Designing a minibinder against MsrA

The target is peptide methionine sulfoxide reductase MsrA: MEAVFDELRGVTNVVSGFSGGASATAHYDMVSTGTTGHAESVEITYDPAVVSYKQLLQVYFTVAHDPTELDYQGPDHGTQYRSAIFYAGPEQKRVAEAEIRELTAAHAFNAPIVTKLVPLRAFYPAEAYHQHFVARNPDYPYVVYNDLPKLKTLREKYPGLLKAHA

The starting design is an 80-residue minibinder: RRRRSFEEVYRRAVEIEQRLRGNGREAAEAVRREAERDFGDVLTEREREALESFADRLELAAENGLEMIQLSFPPFLPFR

Folding the sequences together gives this model.
């Protein structure tokens, strides 16, 4: 869900796409079958002088989704909906591991975090139709029921991370 | 004789960016050079598009002092 990260100060771009499977199946209709090994994913571009990777992971774990749901997210079931971090190098892996340990030690969730840390192999951008869908369709029922509550939670939990007028 | 797979080329680009953080122009140039070495009989159009698009995003990020991460995310809106 790109809208959550689009509201964060320092996030300059969010691209929707796929990662974890093969290039031949890296398109929406194949990934939606749940048979490709791909997860629906985002690439987030950000200014590290304004927001940190750790802060982005805090939003990811506590607002963007439920990291205790194995191979599903709310009503959507399948491995394409799994919680995963596709790390690019040892520093991203180290920070992600530390954040998971911190959240676990703080008892932030009622169940274990099941997020998989996987080396980034490739990120395949989704077609333009899928990019920025929430911003283009704010009244769409799925957006209203699924994305707006997350935005409300974001604004309540992390008011200091938000863009001034977003 | 040894062929590079698309994922191997992409992984090298990611590693170059991490090692040369702050030097994303070099990383983007390396990615474009790998694409121009004509893995065309190896790379599909989808793979070439992904690699070239990645290079463009790396260069833009480097010009602006930005970083990139990749996460799985709650489902895209379904089109049923």
């Amino acid at each position: 869900m790109e809208a959550v990260f689009d509201e964060l100060r320092g996030v300059t771009n969010v691209v929707s796409g796929f990662s974890g499977g093969a290039s031949a199946t890296a398109h929406y209709d194949m990934v939606s079958t749940g048979t490709t090994g791909h997860a629906e994913s985002v690439e987030i571009t950000y200014d590290p002088a304004v927001v940190s990777y750790k802060q982005l992971l805090q939003v990811y774990f506590t607002v963007a989704h439920d990291p205790t749901e194995l191979d599903y997210q709310g009503p959507d079931h399948g491995t394409q909906y799994r919680s995963a971090i596709f790390y690019a190098g040892p520093e991203q892996k180290r920070v992600a591991e530390a954040e998971i340990r911190e959240l676990t030690a703080a008892h932030a969730f009622n169940a274990p975090i099941v997020t998989k840390l996987v080396p980034l192999r490739a990120f395949y951008p989704a077609e333009a139709y899928h990019q920025h869908f929430v911003a283009r369709n704010p009244d769409y029922p799925y957006v209203v029921y699924n994305d707006l509550p997350k935005l409300k939670t974001l604004r309540e939990k992390y008011p200091g991370l938000l863009k001034a007028h977003a | 004789r040894r062929r590079r797979s698309f994922e191997e080329v992409y992984r090298r680009a990611v590693e170059i960016e991490q090692r040369l953080r702050g030097n994303g122009r070099e990383a983007a140039e390396a990615v474009r050079r790998e694409a121009e070495r004509d893995f065309g009989d190896v790379l599909t159009e989808r793979e070439r598009e992904a690699l070239e698009s990645f290079a463009d995003r790396l260069e833009l990020a480097a010009e602006n002092g930005l970083e990139m991460i990749q996460l799985s995310f709650p489902p895209f809106l379904p089109f049923r």

All structures and binding outcomes here are computational predictions, and none has been measured.

1. The first mutant combines Ala61Leu, Glu67Lys, Leu71Met and Pro78Ala. Binder Ala61 grazes target Thr45 and Pro78 rests on target Tyr142, while Glu67 and Leu71, in the binder's strand, make backbone hydrogen bonds to target Tyr46 and Val42. The set is predicted to be strongly deleterious. No reliable bound structure emerges, so no single change can be blamed, and the starting design remains the current lead.

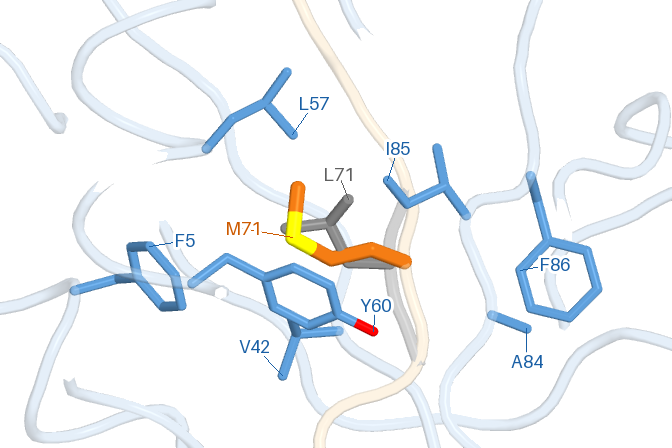
Leu71Met near target Val42, Tyr60 and Ile85, with the old side chain gray, the new one orange and target residues blue. In every panel, a dashed line is a polar contact in that particular model; the text counts only contacts that most of the models share.

2. Next come Ile69Val, Phe73Ile and Leu77Gly. Binder Ile69 packs against target Ile44, Tyr46, Tyr53 and Leu56, Phe73 against the target's N-terminal residues and Val42, and Leu77 against target Phe133 and Tyr142. The predicted effect is neutral, so the lead stands. Positions 69 and 73 lose some packing but keep their backbone hydrogen bonds, which may matter more, and Gly77 barely reaches the target.

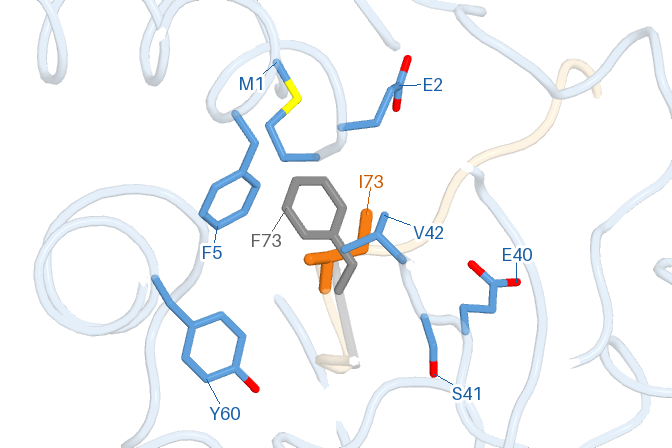
Phe73Ile beside target Met1, Phe5, Ser41 and Val42.

3. Ser72Ile replaces a binder strand residue that hydrogen-bonds to target Tyr60 and the backbone of Arg82 and Ala84. This is predicted to destabilize the complex and is dropped. Isoleucine packs against target Ala39 and Phe86, but only its backbone can hydrogen-bond. The site probably suits a small hydroxyl better than a bulky hydrocarbon.

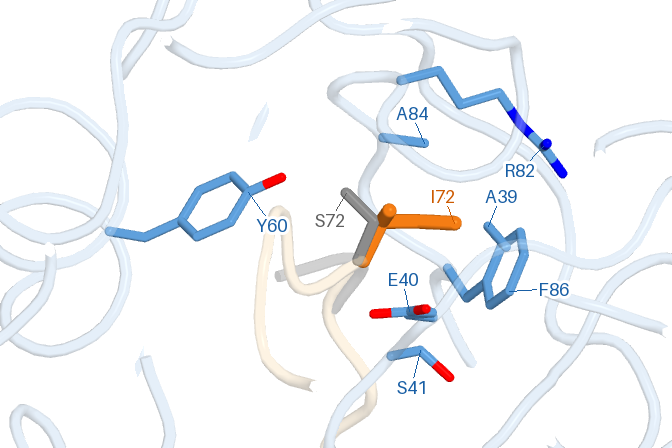
Ser72Ile among target Tyr60, Arg82, Ala84 and Phe86.

4. Pro75Ala alters a binder loop residue lying against target Asp76 and Tyr81. The change is predicted to be neutral and is not kept. Alanine gives up that packing and, having the amide hydrogen that proline lacks, forms a backbone hydrogen bond to target Glu40, perhaps an even trade.

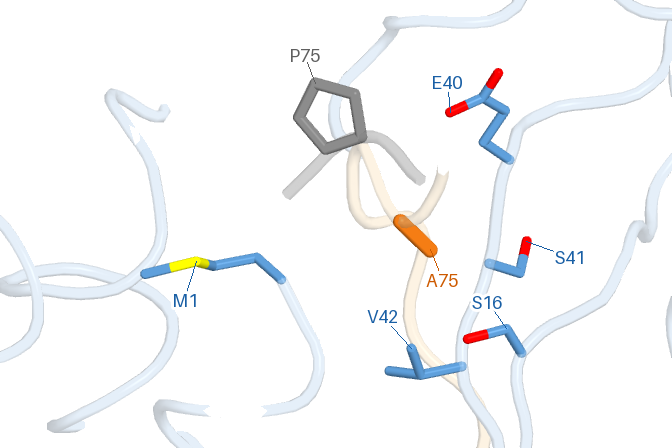
Pro75Ala near target Met1 and Glu40, with the old binder overlaid on the new pose.

5. This mutant joins Leu60Trp, at a binder helix position without lasting target contact, to Ile69Val and Ser72Ile, whose original residues bond to target Ile44 and Ala84. The combination is predicted to be deleterious and is discarded. Trp60 reaches target Thr12 and Asn13, but Val69 loses its backbone pairing and Ile72 moves over to target Ile44 and Leu56. The strand appears to have slipped out of register.

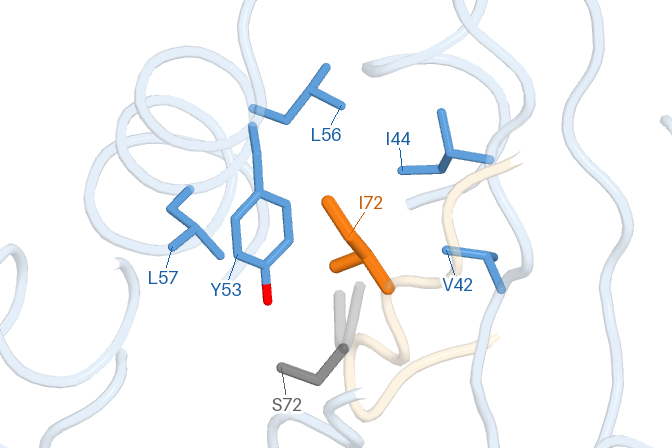
Ser72Ile near target Ile44 and Leu56, with the old binder overlaid on the new pose.

6. Arg11Phe, Leu71Ile and Phe76Asp arrive together. Binder Arg11 brushes target Arg121, Leu71 packs against target Tyr60 and Ile85, and Phe76 sits among target Phe18, Tyr28 and Ala126. Predicted binding is unchanged, and the lead stays. Phe11 remains peripheral, Ile71 adds packing with target Phe5 and Ile44, and Asp76 touches only target Met1. Gains may offset losses, though the contacts don't establish why losing the aromatic ring is tolerated.

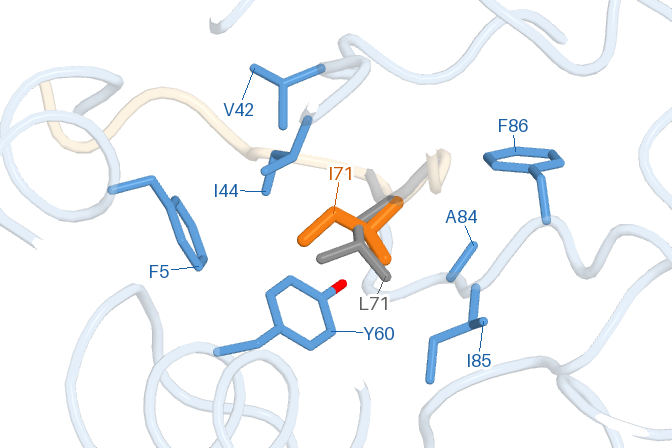
Leu71Ile among target Phe5, Ile44, Tyr60 and Ile85.

7. Ala50Val enlarges a residue on the binder's third helix that rests on target Tyr124. It is predicted to be beneficial, and this mutant becomes the current lead. Valine touches target Pro125 as well, and its extra methyl groups likely cover this nonpolar patch more fully.

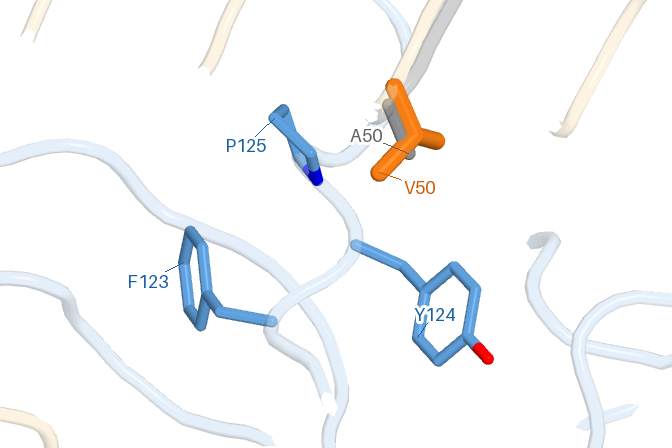
Ala50Val against target Tyr124 and Pro125.

8. Ile69Val is now tested alone, trimming the binder side chain that meets target Ile44, Tyr46, Tyr53 and Leu56. The prediction is neutral, so isoleucine stays. Valine preserves the backbone pairing and all the packing except that with target Leu56, which seems dispensable.

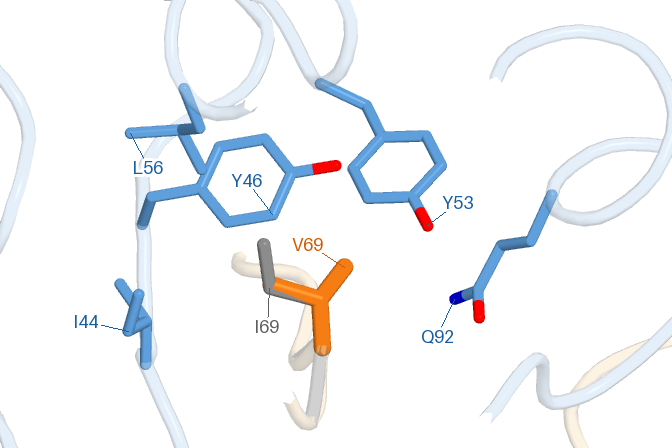
Ile69Val among target Ile44, Tyr46, Tyr53 and Leu56.

9. Phe73Ile also gets a solo test, replacing a binder ring that contacts target Met1, Glu2, Ser41 and Val42. It is predicted neither to stabilize nor to destabilize the complex, and is set aside. Isoleucine holds on to target Ser41, Val42 and the backbone bond with Glu40, suggesting that aromaticity is unnecessary here.

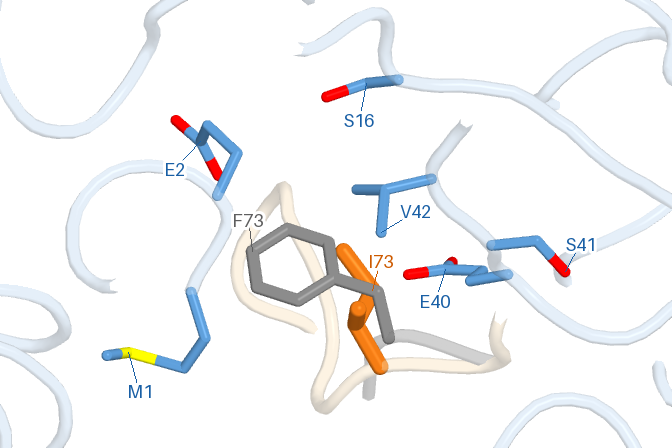
Phe73Ile near target Met1, Glu40, Ser41 and Val42.

10. This mutant carries Arg46Tyr, Phe73Ile, Pro75Ala and Phe79Leu. Binder Arg46 hydrogen-bonds to the backbone of target Ala26 and Pro125, while Phe73, Pro75 and Phe79 lean on target Val42, Tyr81 and Tyr140, respectively. Together the changes are predicted to stabilize the complex, and all enter the current lead. The binder's new Tyr46 keeps the bond to target Ala26 and packs against target Tyr124. Ile73 reaches target Ala64, Ala75 bonds to target Glu40, and Leu79 makes only glancing contact. The tyrosine is a plausible contributor, since the changes at 73 and 75 were each neutral alone, but it is not isolated.

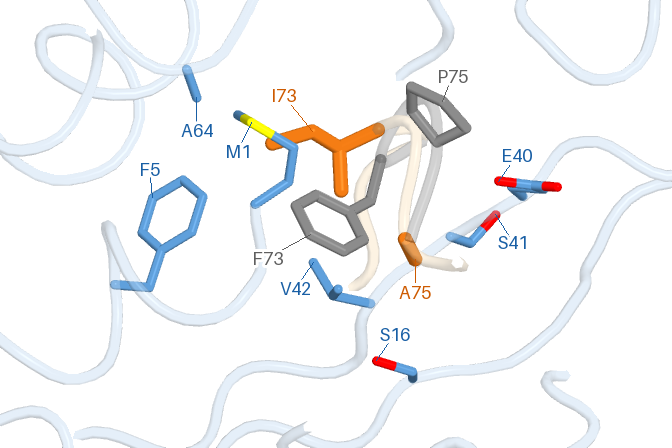
Phe73Ile and Pro75Ala near target Met1, Glu40, Val42 and Ala64.

11. Met68Arg puts a charge on a binder strand residue lying across target Glu43 and Thr45. The change is predicted to be neutral and is not adopted. Arginine keeps that packing and adds a salt bridge to target Glu43. The bridge may add little because surface charges are already well solvated by water.

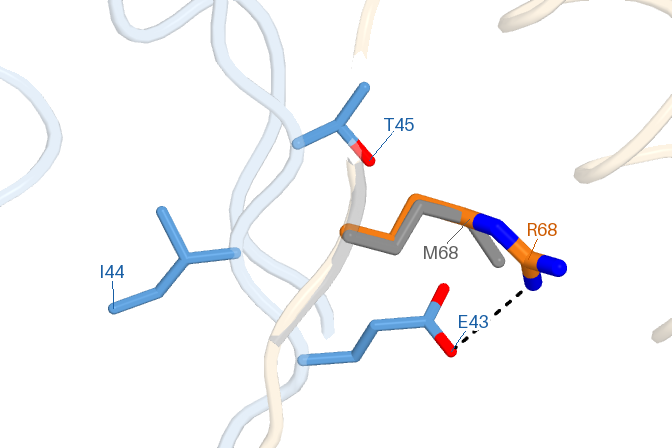
Met68Arg beside target Glu43 and Thr45.

12. Met68Leu, Ile69Val and Pro74Ser are combined. Binder Met68 packs against target Glu43 and Thr45 and makes a backbone bond to target Gln92. Ile69 reaches target Leu56, and Pro74 touches target Gln73 and Tyr81. The predicted effect is deleterious, leaving the lead as it is. Ser74 gains hydrogen bonds to target Met1 and Asp76, but Leu68 loses target Thr45 and Gln92, and Val69 loses Leu56. Weakening neighboring strand positions together may be the cost.

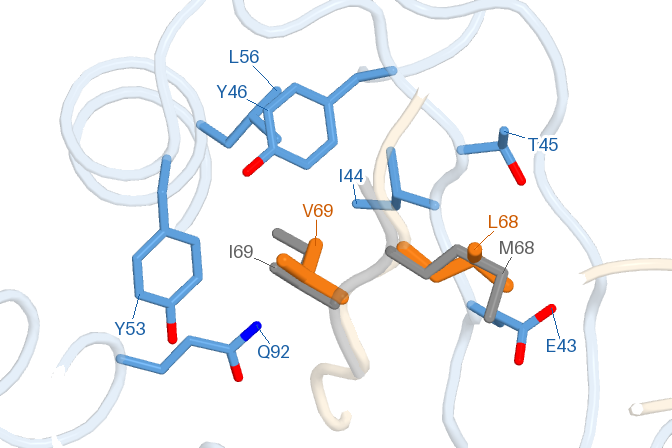
Ile69Val and Met68Leu near target Glu43, Thr45, Leu56 and Gln92.

13. Next are Leu66Arg, Gln70Glu and Ala75Glu. Binder Leu66 packs near target Thr45 and Asp47, Gln70 hydrogen-bonds to target Glu43, and the backbone of Ala75 bonds to target Glu40. This mutant is predicted to destabilize the complex and goes no further. Arg66 gains a salt bridge to target Asp47 and Glu75 reaches target Met1, but Glu70 loses contact with target Glu43. Repulsion from the target's glutamates is a possible cause, though the changes cannot be separated.

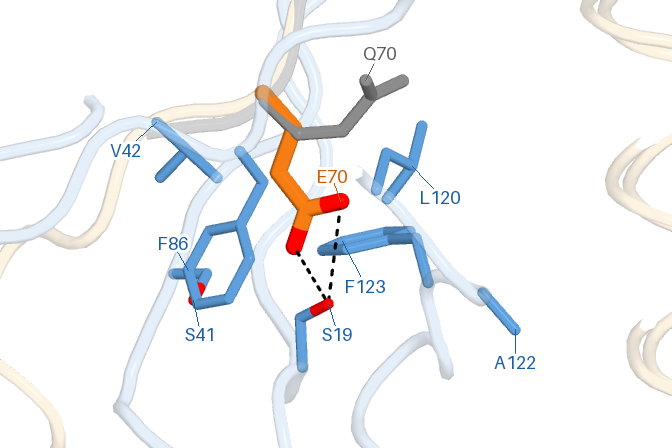
Gln70Glu near target Phe86, Leu120 and Phe123.

14. Glu52Leu, Pro74Ser and Leu77Gly form this mutant. Binder Glu52 has no persistent target contact, Pro74 rests on target Gln73 and Tyr81, and Leu77 packs against target Phe133, Tyr140 and Tyr142. The trio is predicted to be beneficial and becomes the current lead. Ser74 pairs with the backbone of target Met1 and hydrogen-bonds to target Asp76 and Tyr142, while Leu52 stays off the interface and Gly77 hardly touches it. The new bonds might help, but Ser74 also appeared in the deleterious mutant 12, so any benefit probably depends on its company.

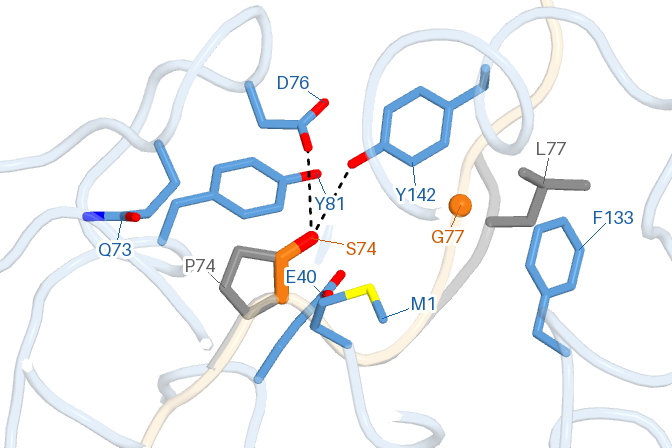
Pro74Ser and Leu77Gly near target Met1, Asp76, Phe133 and Tyr142.

15. Ser72Arg swaps the binder hydroxyl that sits by target Tyr60, Arg82 and Ala84 for a long, charged side chain. It is predicted to be deleterious, and serine stays. Arg72 forms a salt bridge with target Glu43 and pairs with target Phe86, the site normally held by binder Gln70, while binder Ile69 loses its packing on target Ile44 and Leu56. Arginine seemingly cannot fit the serine's place, forcing the strand to slide.

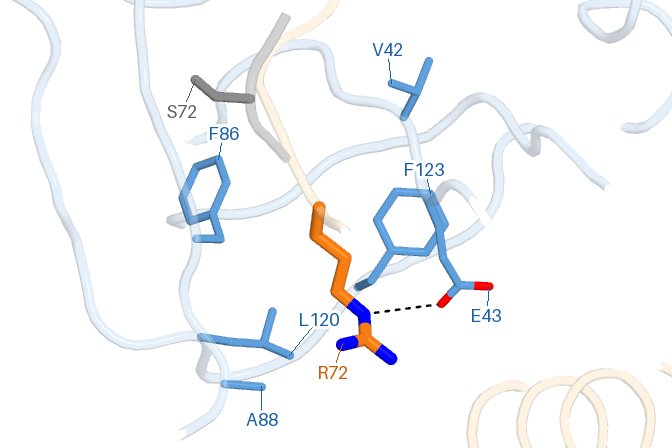
Ser72Arg near target Glu43, Phe86 and Phe123, with the old binder overlaid on the new pose.

16. This mutant has Leu60Trp, Leu71Ile and Ser72Ile. Binder Leu60 makes no lasting target contact, Leu71 pairs with target Val42, and Ser72 bonds to target Tyr60 and Ala84. A large destabilization is predicted, and the lead is retained. The binder shifts, with Trp60 touching target Asn13, Ile71 moving to target Tyr53 and Leu56, and Ile72 taking over the pairing with target Phe86. Losing the serine likely contributes, as Ser72Ile was deleterious alone.

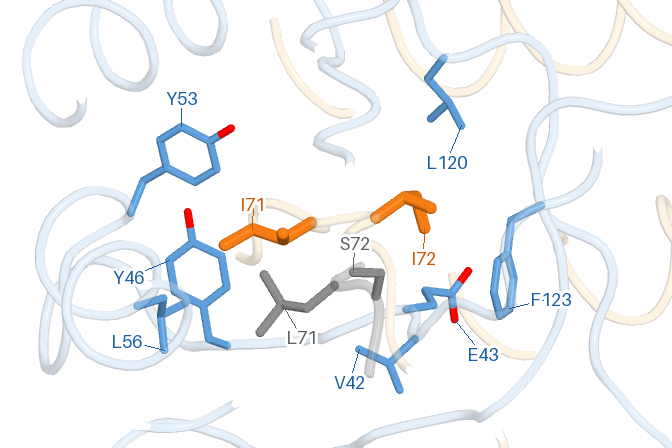
Ser72Ile and Leu71Ile near target Tyr53, Leu56 and Phe123, with the old binder overlaid on the new pose.

17. Arg21Trp, Glu47Gly, Glu67Leu and Phe76Leu are made together. Binder Arg21 is off the interface, Glu47 hydrogen-bonds to target Ser23, Glu67 to target Tyr46, and Phe76 lies among target Ser16, Gly17, Phe18 and Tyr28. The mutant is predicted to be strongly deleterious and is dropped. Trp21 finds no steady partner, Gly47 loses target Ser23, Leu67 keeps its packing and backbone pairing but loses the side-chain bond, and Leu76 misses target Ser16 and Gly17. Lost polar contacts and a helix loosened by glycine could both contribute.

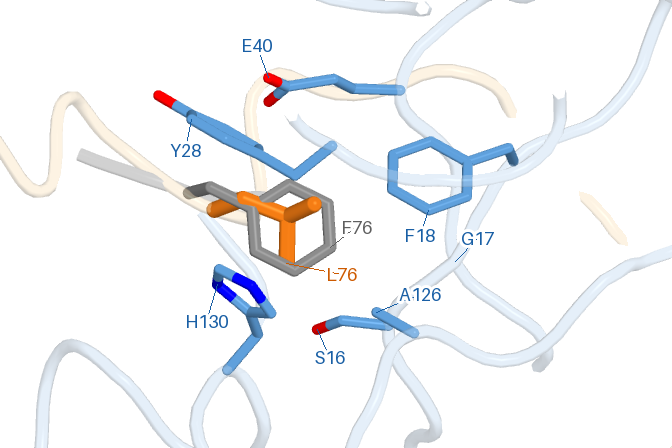
Phe76Leu among target Phe18, Tyr28, Glu40 and Ala126.

The best design overall is mutant 14, which carries Arg46Tyr, Ala50Val, Glu52Leu, Phe73Ile, Pro74Ser, Pro75Ala, Leu77Gly and Phe79Leu. It is predicted to bind far better than the start, with a confidently modelled interface.

Its sequence is: RRRRSFEEVYRRAVEIEQRLRGNGREAAEAVRREAERDFGDVLTEYEREVLLSFADRLELAAENGLEMIQLSISAFGPLR

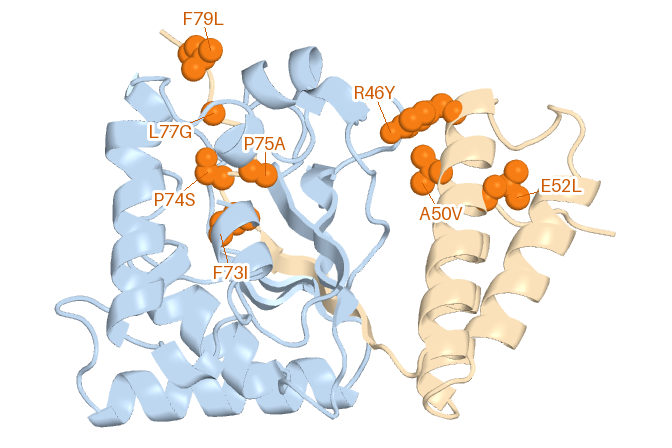
The final complex, with the target pale blue, the binder pale orange and the changed side chains as orange spheres.

The predictions favor a binder strand, residues 67 to 72, held in register by backbone bonds to target Tyr46, Ile44, Val42, Phe86 and Ala84. Along it they favor hydrophobic side chains at 69 and 71, a long one at 68 and, above all, serine at 72. Glu67 and Gln70 look worth keeping for their hydrogen bonds, although neither was changed alone. On the binder's third helix, valine at 50 is favored over alanine against target Tyr124, with tyrosine at 46 a possible help. The binder's tail is more forgiving, accepting isoleucine at 73, alanine at 75 and, alongside other changes, serine at 74 and glycine at 77.

The predictions argue against bulk at binder position 72 and, less certainly, against an acid at 70 near target Glu43. They also caution against counting on new salt bridges, which never accompanied a gain in predicted binding.